# A nanobody against a nuclear transport factor 2 family protein

Our target was a bacterial nuclear transport factor 2 family protein.

Target sequence: MTRAEQVGLAWEKAYMRGDYSSIEELLHPDYICFDHRMGMEVDFEAEKSLVKTVSQFLTLSTLKILYENDDVMVGLVFSKYKEVPPRFMASMITGHFKDGKLFRNEIVREVLDYDPAETRDWNWEDYE

Starting nanobody, numbered sequentially along the chain: EVQLVESGGGLVQAGGSLRLSCVASGITISTANMAWYRQPPGNERDWVATIYKDNIDYADSVKGRFTVSRDNAKNTLYLQMNSLEPEDTATYYCWDLWENIWGQGTLVTVSS

A model of the two together, with the target as the first chain:
């Protein structure tokens, strides 16, 4: 399991099970997230609160690692929100490492007007 | 056209209270994914609180002092601010995730 795959699984535990212990072990002490939809930095405590606010109302796909090396990772993940009709988002995430720890995330998020599962080899039911 | 308009800011003494309003048009508050942010003078915007459906969460610096609520009939989001401190001085903004829009802000000044 690569470091990028470990980061992806750690965030999945946080979102789906409220278990932040794995991601906390992977973060650099100076970790910060930059959210490009809002145009601002979000520290880890704020990020946890934002996740907590939505977690019971969304289904998250697996983070697909598109690229990784010792310094950086790039992933793509989709979310489905409990709405009638459902709402969908795509998130592209870059992670930057320092001293083997996740030092900075940058997130680009887009609201989708289509169901991303329709063109892929997975279904939302696979993620519950 | 989607719009968010904040109001209710002003000058208040430390220990005082204010209630901010964010009136929405073109979106429905009851299903919106919204947040309050603030920008202290000369600083970057800081997260204050989020609300989506029945879930509300707060930044540690305001927890216990600030309360988010909404009135679906008036399509309005509120921020009740109690026990105000000079460090709460900022322009306060509401933001909607779905449309990615900000209001123009309302200034809160807390004097010592």
């Amino acid at each position: 399991m690569t470091r990028a795959e470990q980061v992806g699984l750690a965030w999945e535990k946080a979102y789906m099970r409220g278990d932040y212990s794995s991601i906390e072990e992977l973060l650099h002490p100076d970790y910060i997230c930059f959210d490009h939809r809002m145009g601002m930095e979000v520290d880890f405590e704020a990020e946890k609160s934002l996740v907590k606010t939505v977690s019971q109302f969304l289904t998250l796909s697996t983070l697909k690692i598109l690229y990784e090396n010792d310094d950086v990772m790039v992933g793509l993940v989709f979310s489905k929100y409990k709405e009638v009709p459902p709402r969908f988002m795509a998130s592209m995430i870059t992670g930057h490492f320092k001293d083997g720890k996740l030092f900075r995330n940058e997130i680009v998020r887009e609201v989708l007007d289509y169901d991303p599962a329709e063109t892929r080899d997975w279904n939302w039911e696979d993620y519950e | 056209e989607v719009q968010l308009v904040e109001s209710g800011g002003g000058l208040v003494q430390a220990g005082g209270s204010l209630r901010l309003s964010c009136v929405a048009s073109g979106i429905t508050i009851s299903t919106a994914n919204m947040a309050w942010y603030r920008q202290p003078p000369g600083n970057e915007r800081d997260w204050v609180a989020t609300i989506y459906k029945d879930n509300i969460d707060y930044a540690d610096s305001v927890k216990g002092r600030f309360t988010v609520s909404r009135d679906n009939a008036k399509n309005t989001l509120y921020l009740q601010m109690n026990s105000l401190e000079p460090e709460d001085t900022a322009t306060y903004y509401c933001w909607d995730l779905w449309e990615n829009i900000w209001g123009q802000g309302t200034l809160v000044t807390v004097s010592s």

Every structure and binding outcome here was predicted by computation rather than measured.

## CDR2 and CDR3 around Y52 and L97

Let's begin with Y52N, in CDR2, which in silico lowered affinity for the target. The tyrosine had rested against target V54, F57, Y81 and E83, hydrogen bonding to that glutamate. Asparagine was probably too small and polar to cover this patch, although the mutant could not be placed reliably on the target.

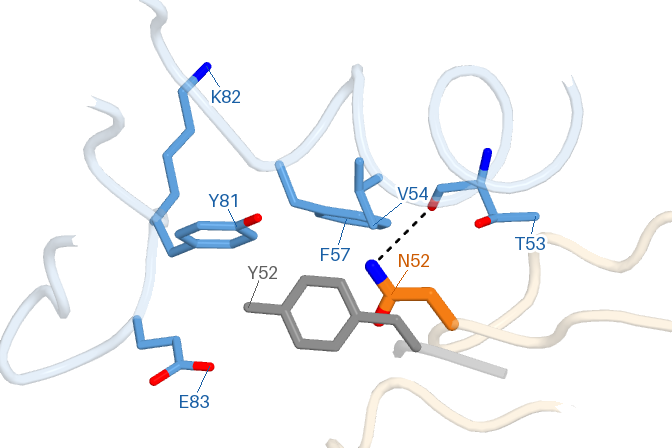
Y52N near target V54, F57, Y81 and E83, with the old side chain gray, the new one orange and target residues blue. The close-ups each come from a single predicted structure, whose polar contacts are dashed; the description keeps to bonds found in a majority of the models.

The CDR2 pair T50S/Y52F seemed, in the prediction, to leave affinity intact. Serine still touched target T53 but lost the hydrogen bond to it and the contact with L50. Phenylalanine stayed against target V54, F57 and E83, giving up Y81 and the hydrogen bond, while binder K53 lost its polar links. This suggested that the ring mattered more than its hydroxyl. The starting design remained the current lead.

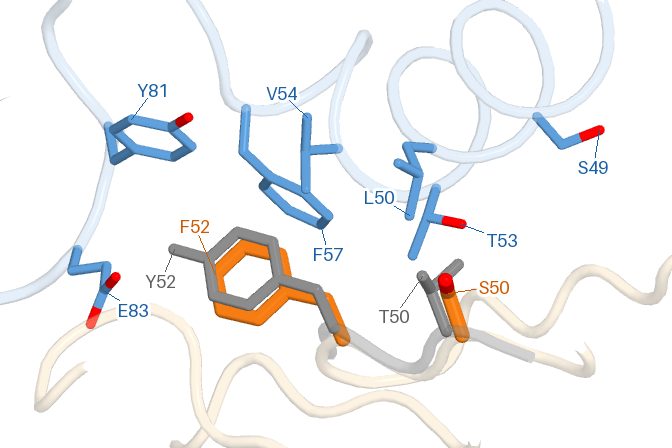
T50S/Y52F among target L50, T53, V54, F57, Y81 and E83.

According to the prediction, Y52K/N100H bound far worse than the current lead. A flexible, charged lysine replaced the ring, and CDR3 lost an asparagine that had hydrogen bonded to the backbone of target R37. No dependable arrangement of the complex emerged, and the blame could not be divided between the changes.

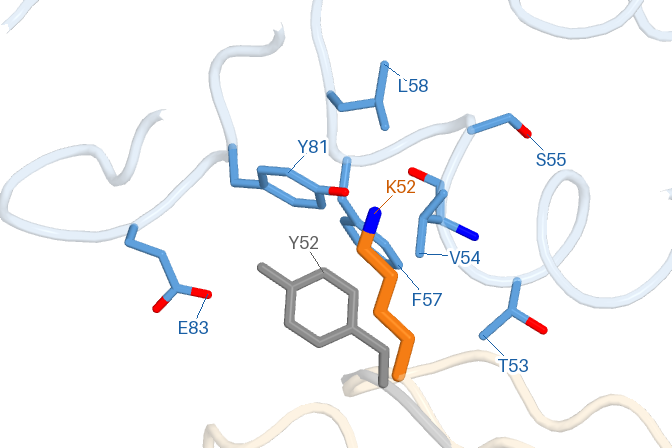
Y52K, laid onto the earlier design's pose, near target V54, F57, Y81 and E83.

Next came Y58F/L97I, and the computed verdict was an impaired binder. Binder Y58, in CDR2, had only grazed target S49, and phenylalanine made no lasting contact. In CDR3, L97 had leaned on target M89 and hydrogen bonded through its backbone to R37, whereas isoleucine merely brushed target R37 and R109. Branching so near the backbone may have disturbed the loop's fit.

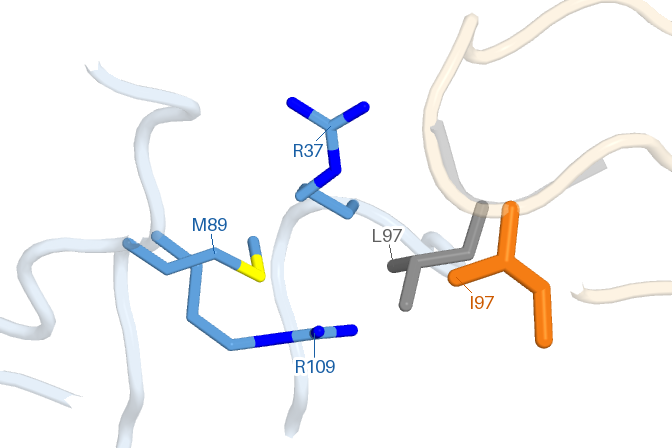
L97I beside target R37, M89 and R109.

## CDR2 along the target helix

If Y58H was introduced alone, the predicted verdict was little change. Histidine had no consistent partner, and binder D57 no longer lay against target S49. With the tyrosine so lightly engaged, there was presumably little to lose.

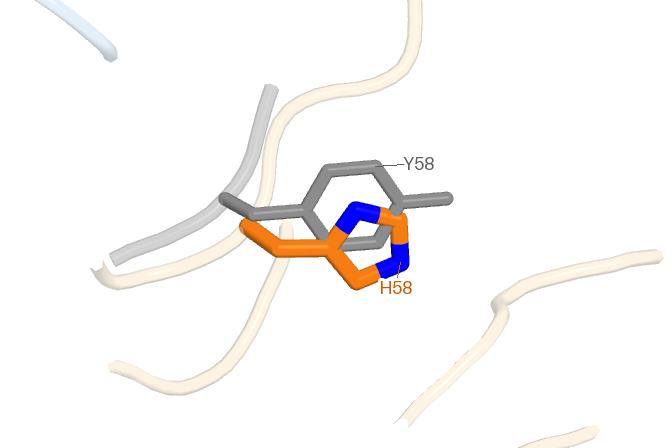
Y58H, with no target residue close enough to be drawn.

In silico, D57E raised affinity, and this mutant became the current lead. Aspartate had touched and hydrogen bonded to target S49. Glutamate, one carbon longer, lay along S49, K52 and T53 of the target helix, although binder T50 lost its hydrogen bond to T53. The extra reach plausibly helped by bringing a negative charge toward the target's lysine.

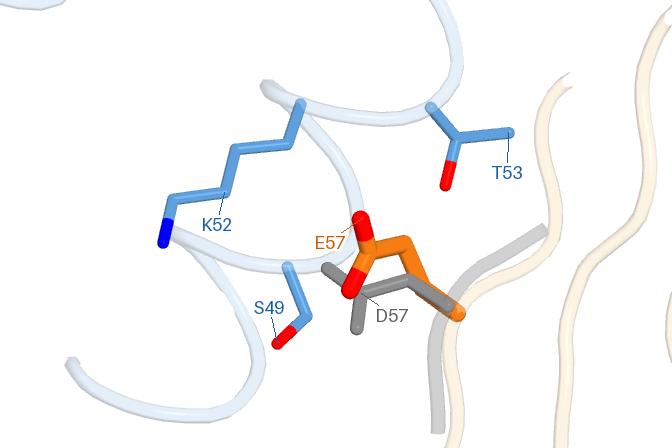
D57E beside target S49, K52 and T53.

Adding N55Q/L97F seemed to enhance the modelled affinity, and both changes were carried forward. In CDR2, glutamine gave up asparagine's hydrogen bonds to the backbone of target K52 and T53, but touched Q56 as well as T53 and F57. In CDR3, phenylalanine kept leucine's contacts and extended to target Y81, a natural partner for an aromatic ring. Binder W98 also reached target V111, and binder W102 reached target M40. Broader packing may have explained the gain, but neither change was tested alone.

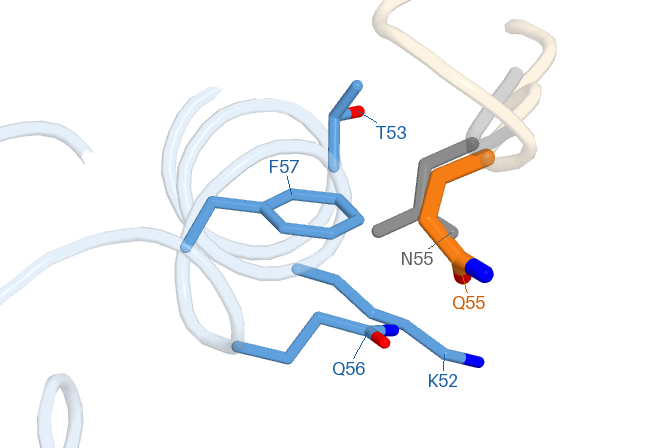
N55Q beside target K52, T53, Q56 and F57.

## The aromatic residues and their neighbours

According to the prediction, the CDR3 mutant W95N bound much like the current lead, and it was not kept. Tryptophan had rested on target M38, which asparagine scarcely reached. Binder F97 also traded target Y81 for R37. Evidently the large ring at position 95 was dispensable in this model.

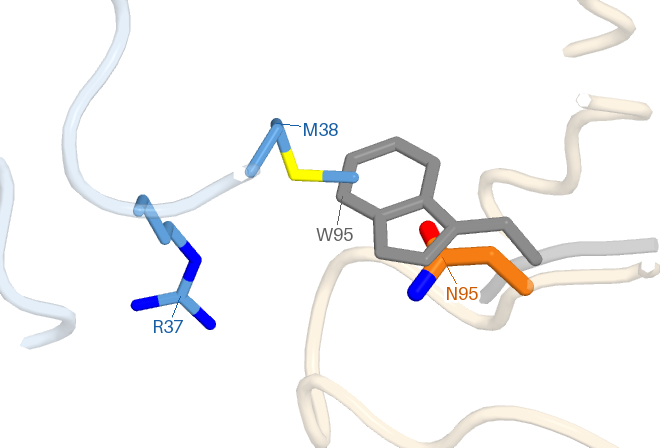
W95N beside target R37 and M38.

For Y58I/F97V, the computed verdict was a severely impaired binder. Position 58 lost only its faint touch on target S49. Valine at 97 preserved the backbone hydrogen bond to target R37 but reached neither Y81 nor M89. As with isoleucine earlier, a beta-branched residue at 97 was the likelier culprit, though position 58 changed both times.

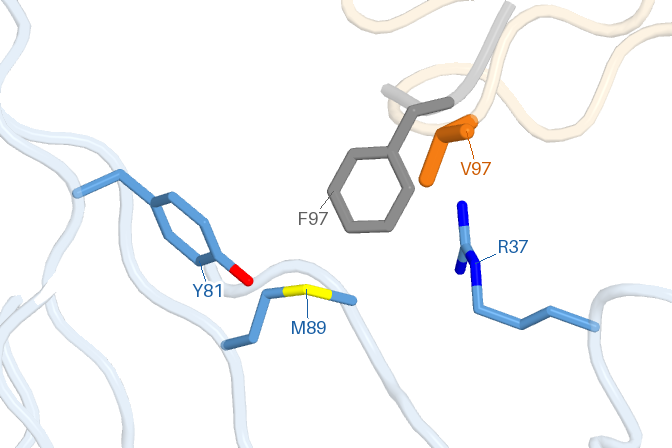
F97V beside target R37, Y81 and M89.

If Y52T/E57W was introduced, the predicted verdict was a large impairment. These changes removed both the ring facing target V54, F57 and Y81 and the glutamate, which in the current lead formed a salt bridge with target K52. Threonine may have been too small, or tryptophan too bulky, but the modelled complex was too uncertain to tell us.

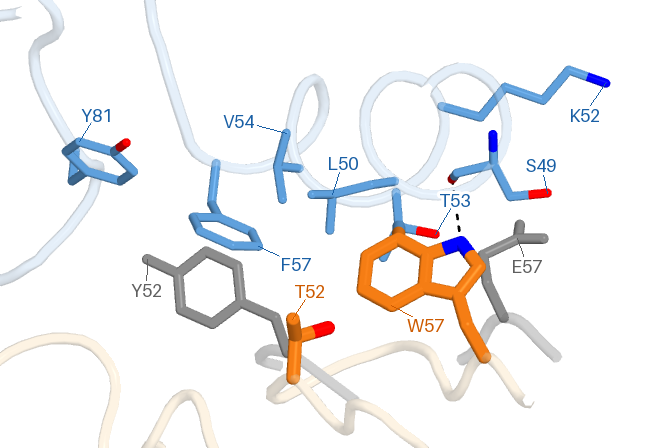
Y52T/E57W among target S49, K52, T53, V54, F57 and Y81.

In silico, N33E/N100L lowered affinity sharply. In CDR1, N33 had only skimmed target V54, while glutamate pressed against it and hydrogen bonded to Y81. Leucine at 100 still touched target R37, but its side chain could not hydrogen bond to that backbone. Meanwhile, binder F97 lost target Y81 and M89, and binder W47 lost target L50. A charge beside a hydrophobic patch, the missing bond, or both could have been responsible.

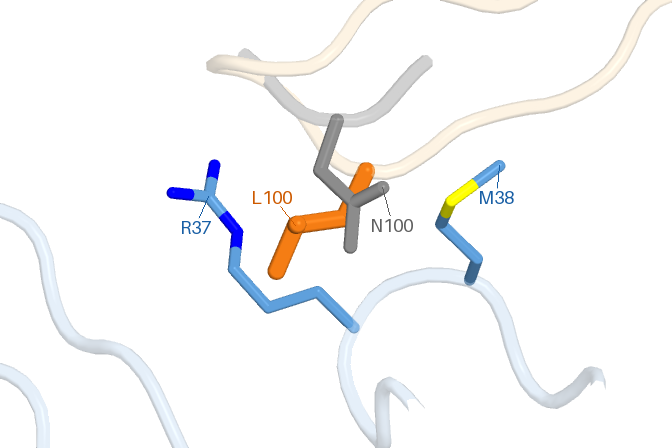
N100L beside target R37 and M38.

Y52L/W98F seemed to diminish the predicted affinity greatly. Leucine kept target V54 and F57 but lost Y81 and the hydrogen bond to E83. Phenylalanine at 98 held the backbone bond to target R37 and stayed against Y81, R87 and M89, yet fell short of V111. A new salt bridge from binder E99 to target R87 did not compensate. Smaller hydrophobic side chains apparently fitted less well at one or both sites.

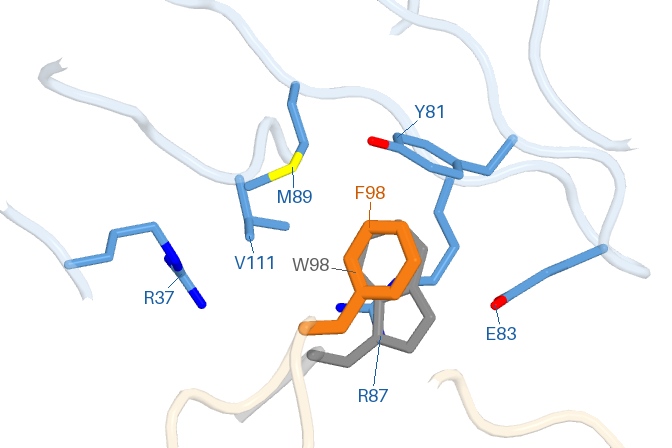
W98F among target R37, Y81, E83, R87, M89 and V111.

## The rim, the helix and target M38

According to the prediction, Y58H, now made in the current lead, again left binding about the same. Histidine and tyrosine both just brushed target S49, as you might expect of a peripheral position.

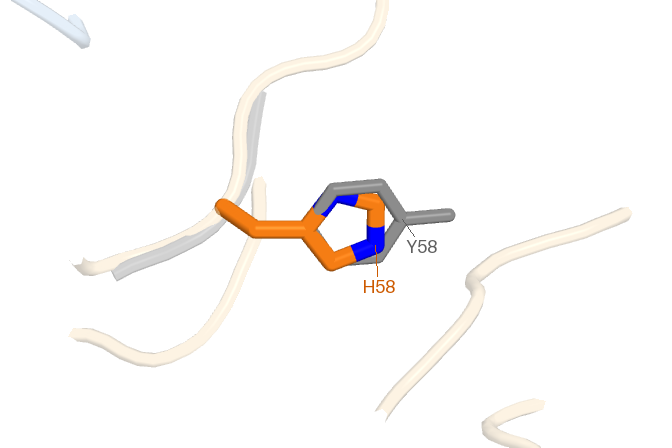
Y58H, with no target residue near enough to appear.

For the CDR2 pair K53V/D54E, the computed verdict was an equivalent binder, so the current lead stood. Valine kept lysine's contact with target F57 but lost its hydrogen bond to the backbone of K82. Position 54 stayed marginal, grazing target Q56 as well as F57, and binder W98 gained a hydrogen bond to target E83. The lysine's charge appeared unnecessary here.

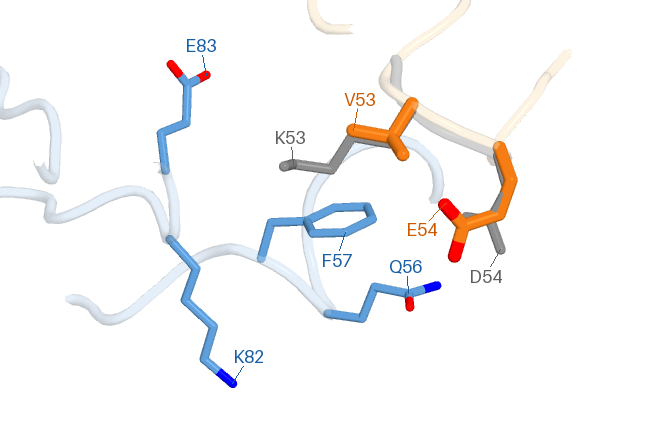
K53V/D54E near target Q56, F57, K82 and E83.

If T31N/T50S was introduced, the predicted verdict was improvement, making this mutant the current lead. Position 31, in CDR1, had no stable target contact before or after. Serine at 50 kept target T53 and let go of L50, while binder W98 gained a hydrogen bond to target E83. That bond had also appeared in the previous, neutral mutant, so the contacts did not really explain this gain.

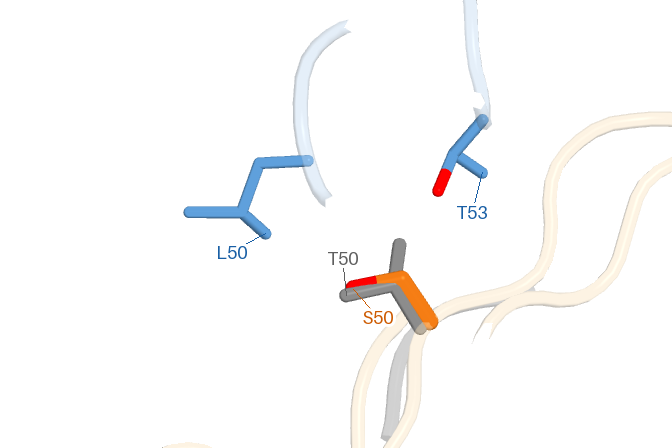
T50S beside target L50 and T53.

In silico, W95N on this new background did not appreciably alter affinity. Once more, packing against target M38 dwindled to a light touch, and binder F97 lost target Y81. That particular ring contact thus seemed expendable too.

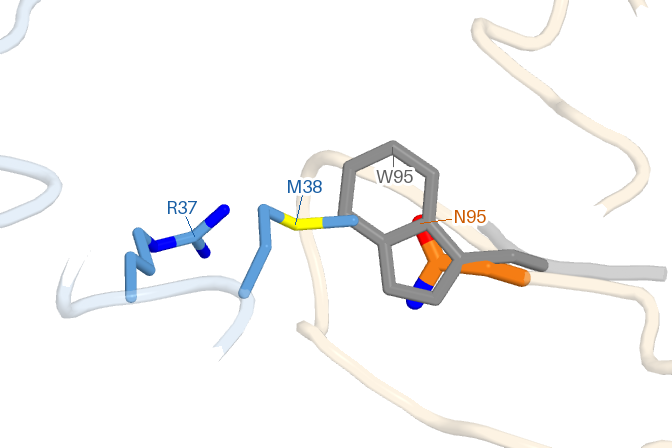
W95N near target R37 and M38.

E57A/W95N seemed to leave the predicted affinity intact, and it was not adopted. Asparagine again hardly met target M38. Alanine kept target S49 but lost T53 and K52, salt bridge included, and binder S50 also parted from T53. This cautioned against crediting the earlier D57E gain to charge alone, since removing aspartate may itself have helped.

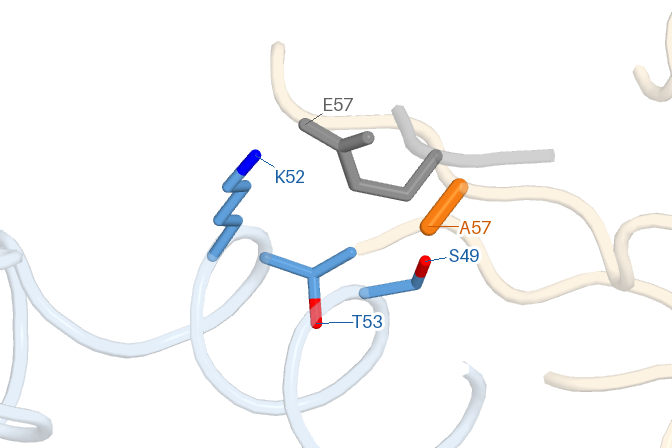
E57A beside target S49, K52 and T53.

## The whole interface

The best design carried T31N/T50S/N55Q/D57E/L97F. It was predicted to bind far better than the starting nanobody, with a confidently modelled interface.

Final sequence: EVQLVESGGGLVQAGGSLRLSCVASGITISNANMAWYRQPPGNERDWVASIYKDQIEYADSVKGRFTVSRDNAKNTLYLQMNSLEPEDTATYYCWDFWENIWGQGTLVTVSS

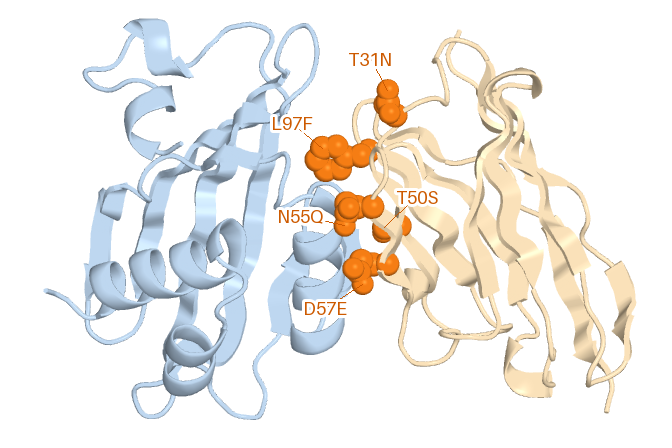
The final complex, with the target pale blue, the binder pale orange and side chains that differ from the start as orange spheres.

So what did this target want? The predictions favored aromatic side chains at binder positions 52, 97 and 98, covering the largely hydrophobic surface of target V54, F57, Y81, M89 and V111. That meant tyrosine or phenylalanine at 52, phenylalanine at 97 and tryptophan at 98. They also favored keeping the hydrogen bonds from binder N100 and the CDR3 backbone to target R37. Framework Y37, R45 and W102 covered the target's M38 and M40 patch, and framework W47 met the helix, though none of these was varied.

Along that helix, the favored design had serine at binder position 50, glutamine at 55 and glutamate at 57, where alanine was also tolerated. Binder positions 53, 54 and 95 accepted the changes tried, and 58 accepted histidine. The predictions argued against nonaromatic residues at 52 and, on the evidence of paired changes only, against beta-branched residues at 97, a smaller ring at 98, tryptophan at 57, glutamate at 33 and replacing N100.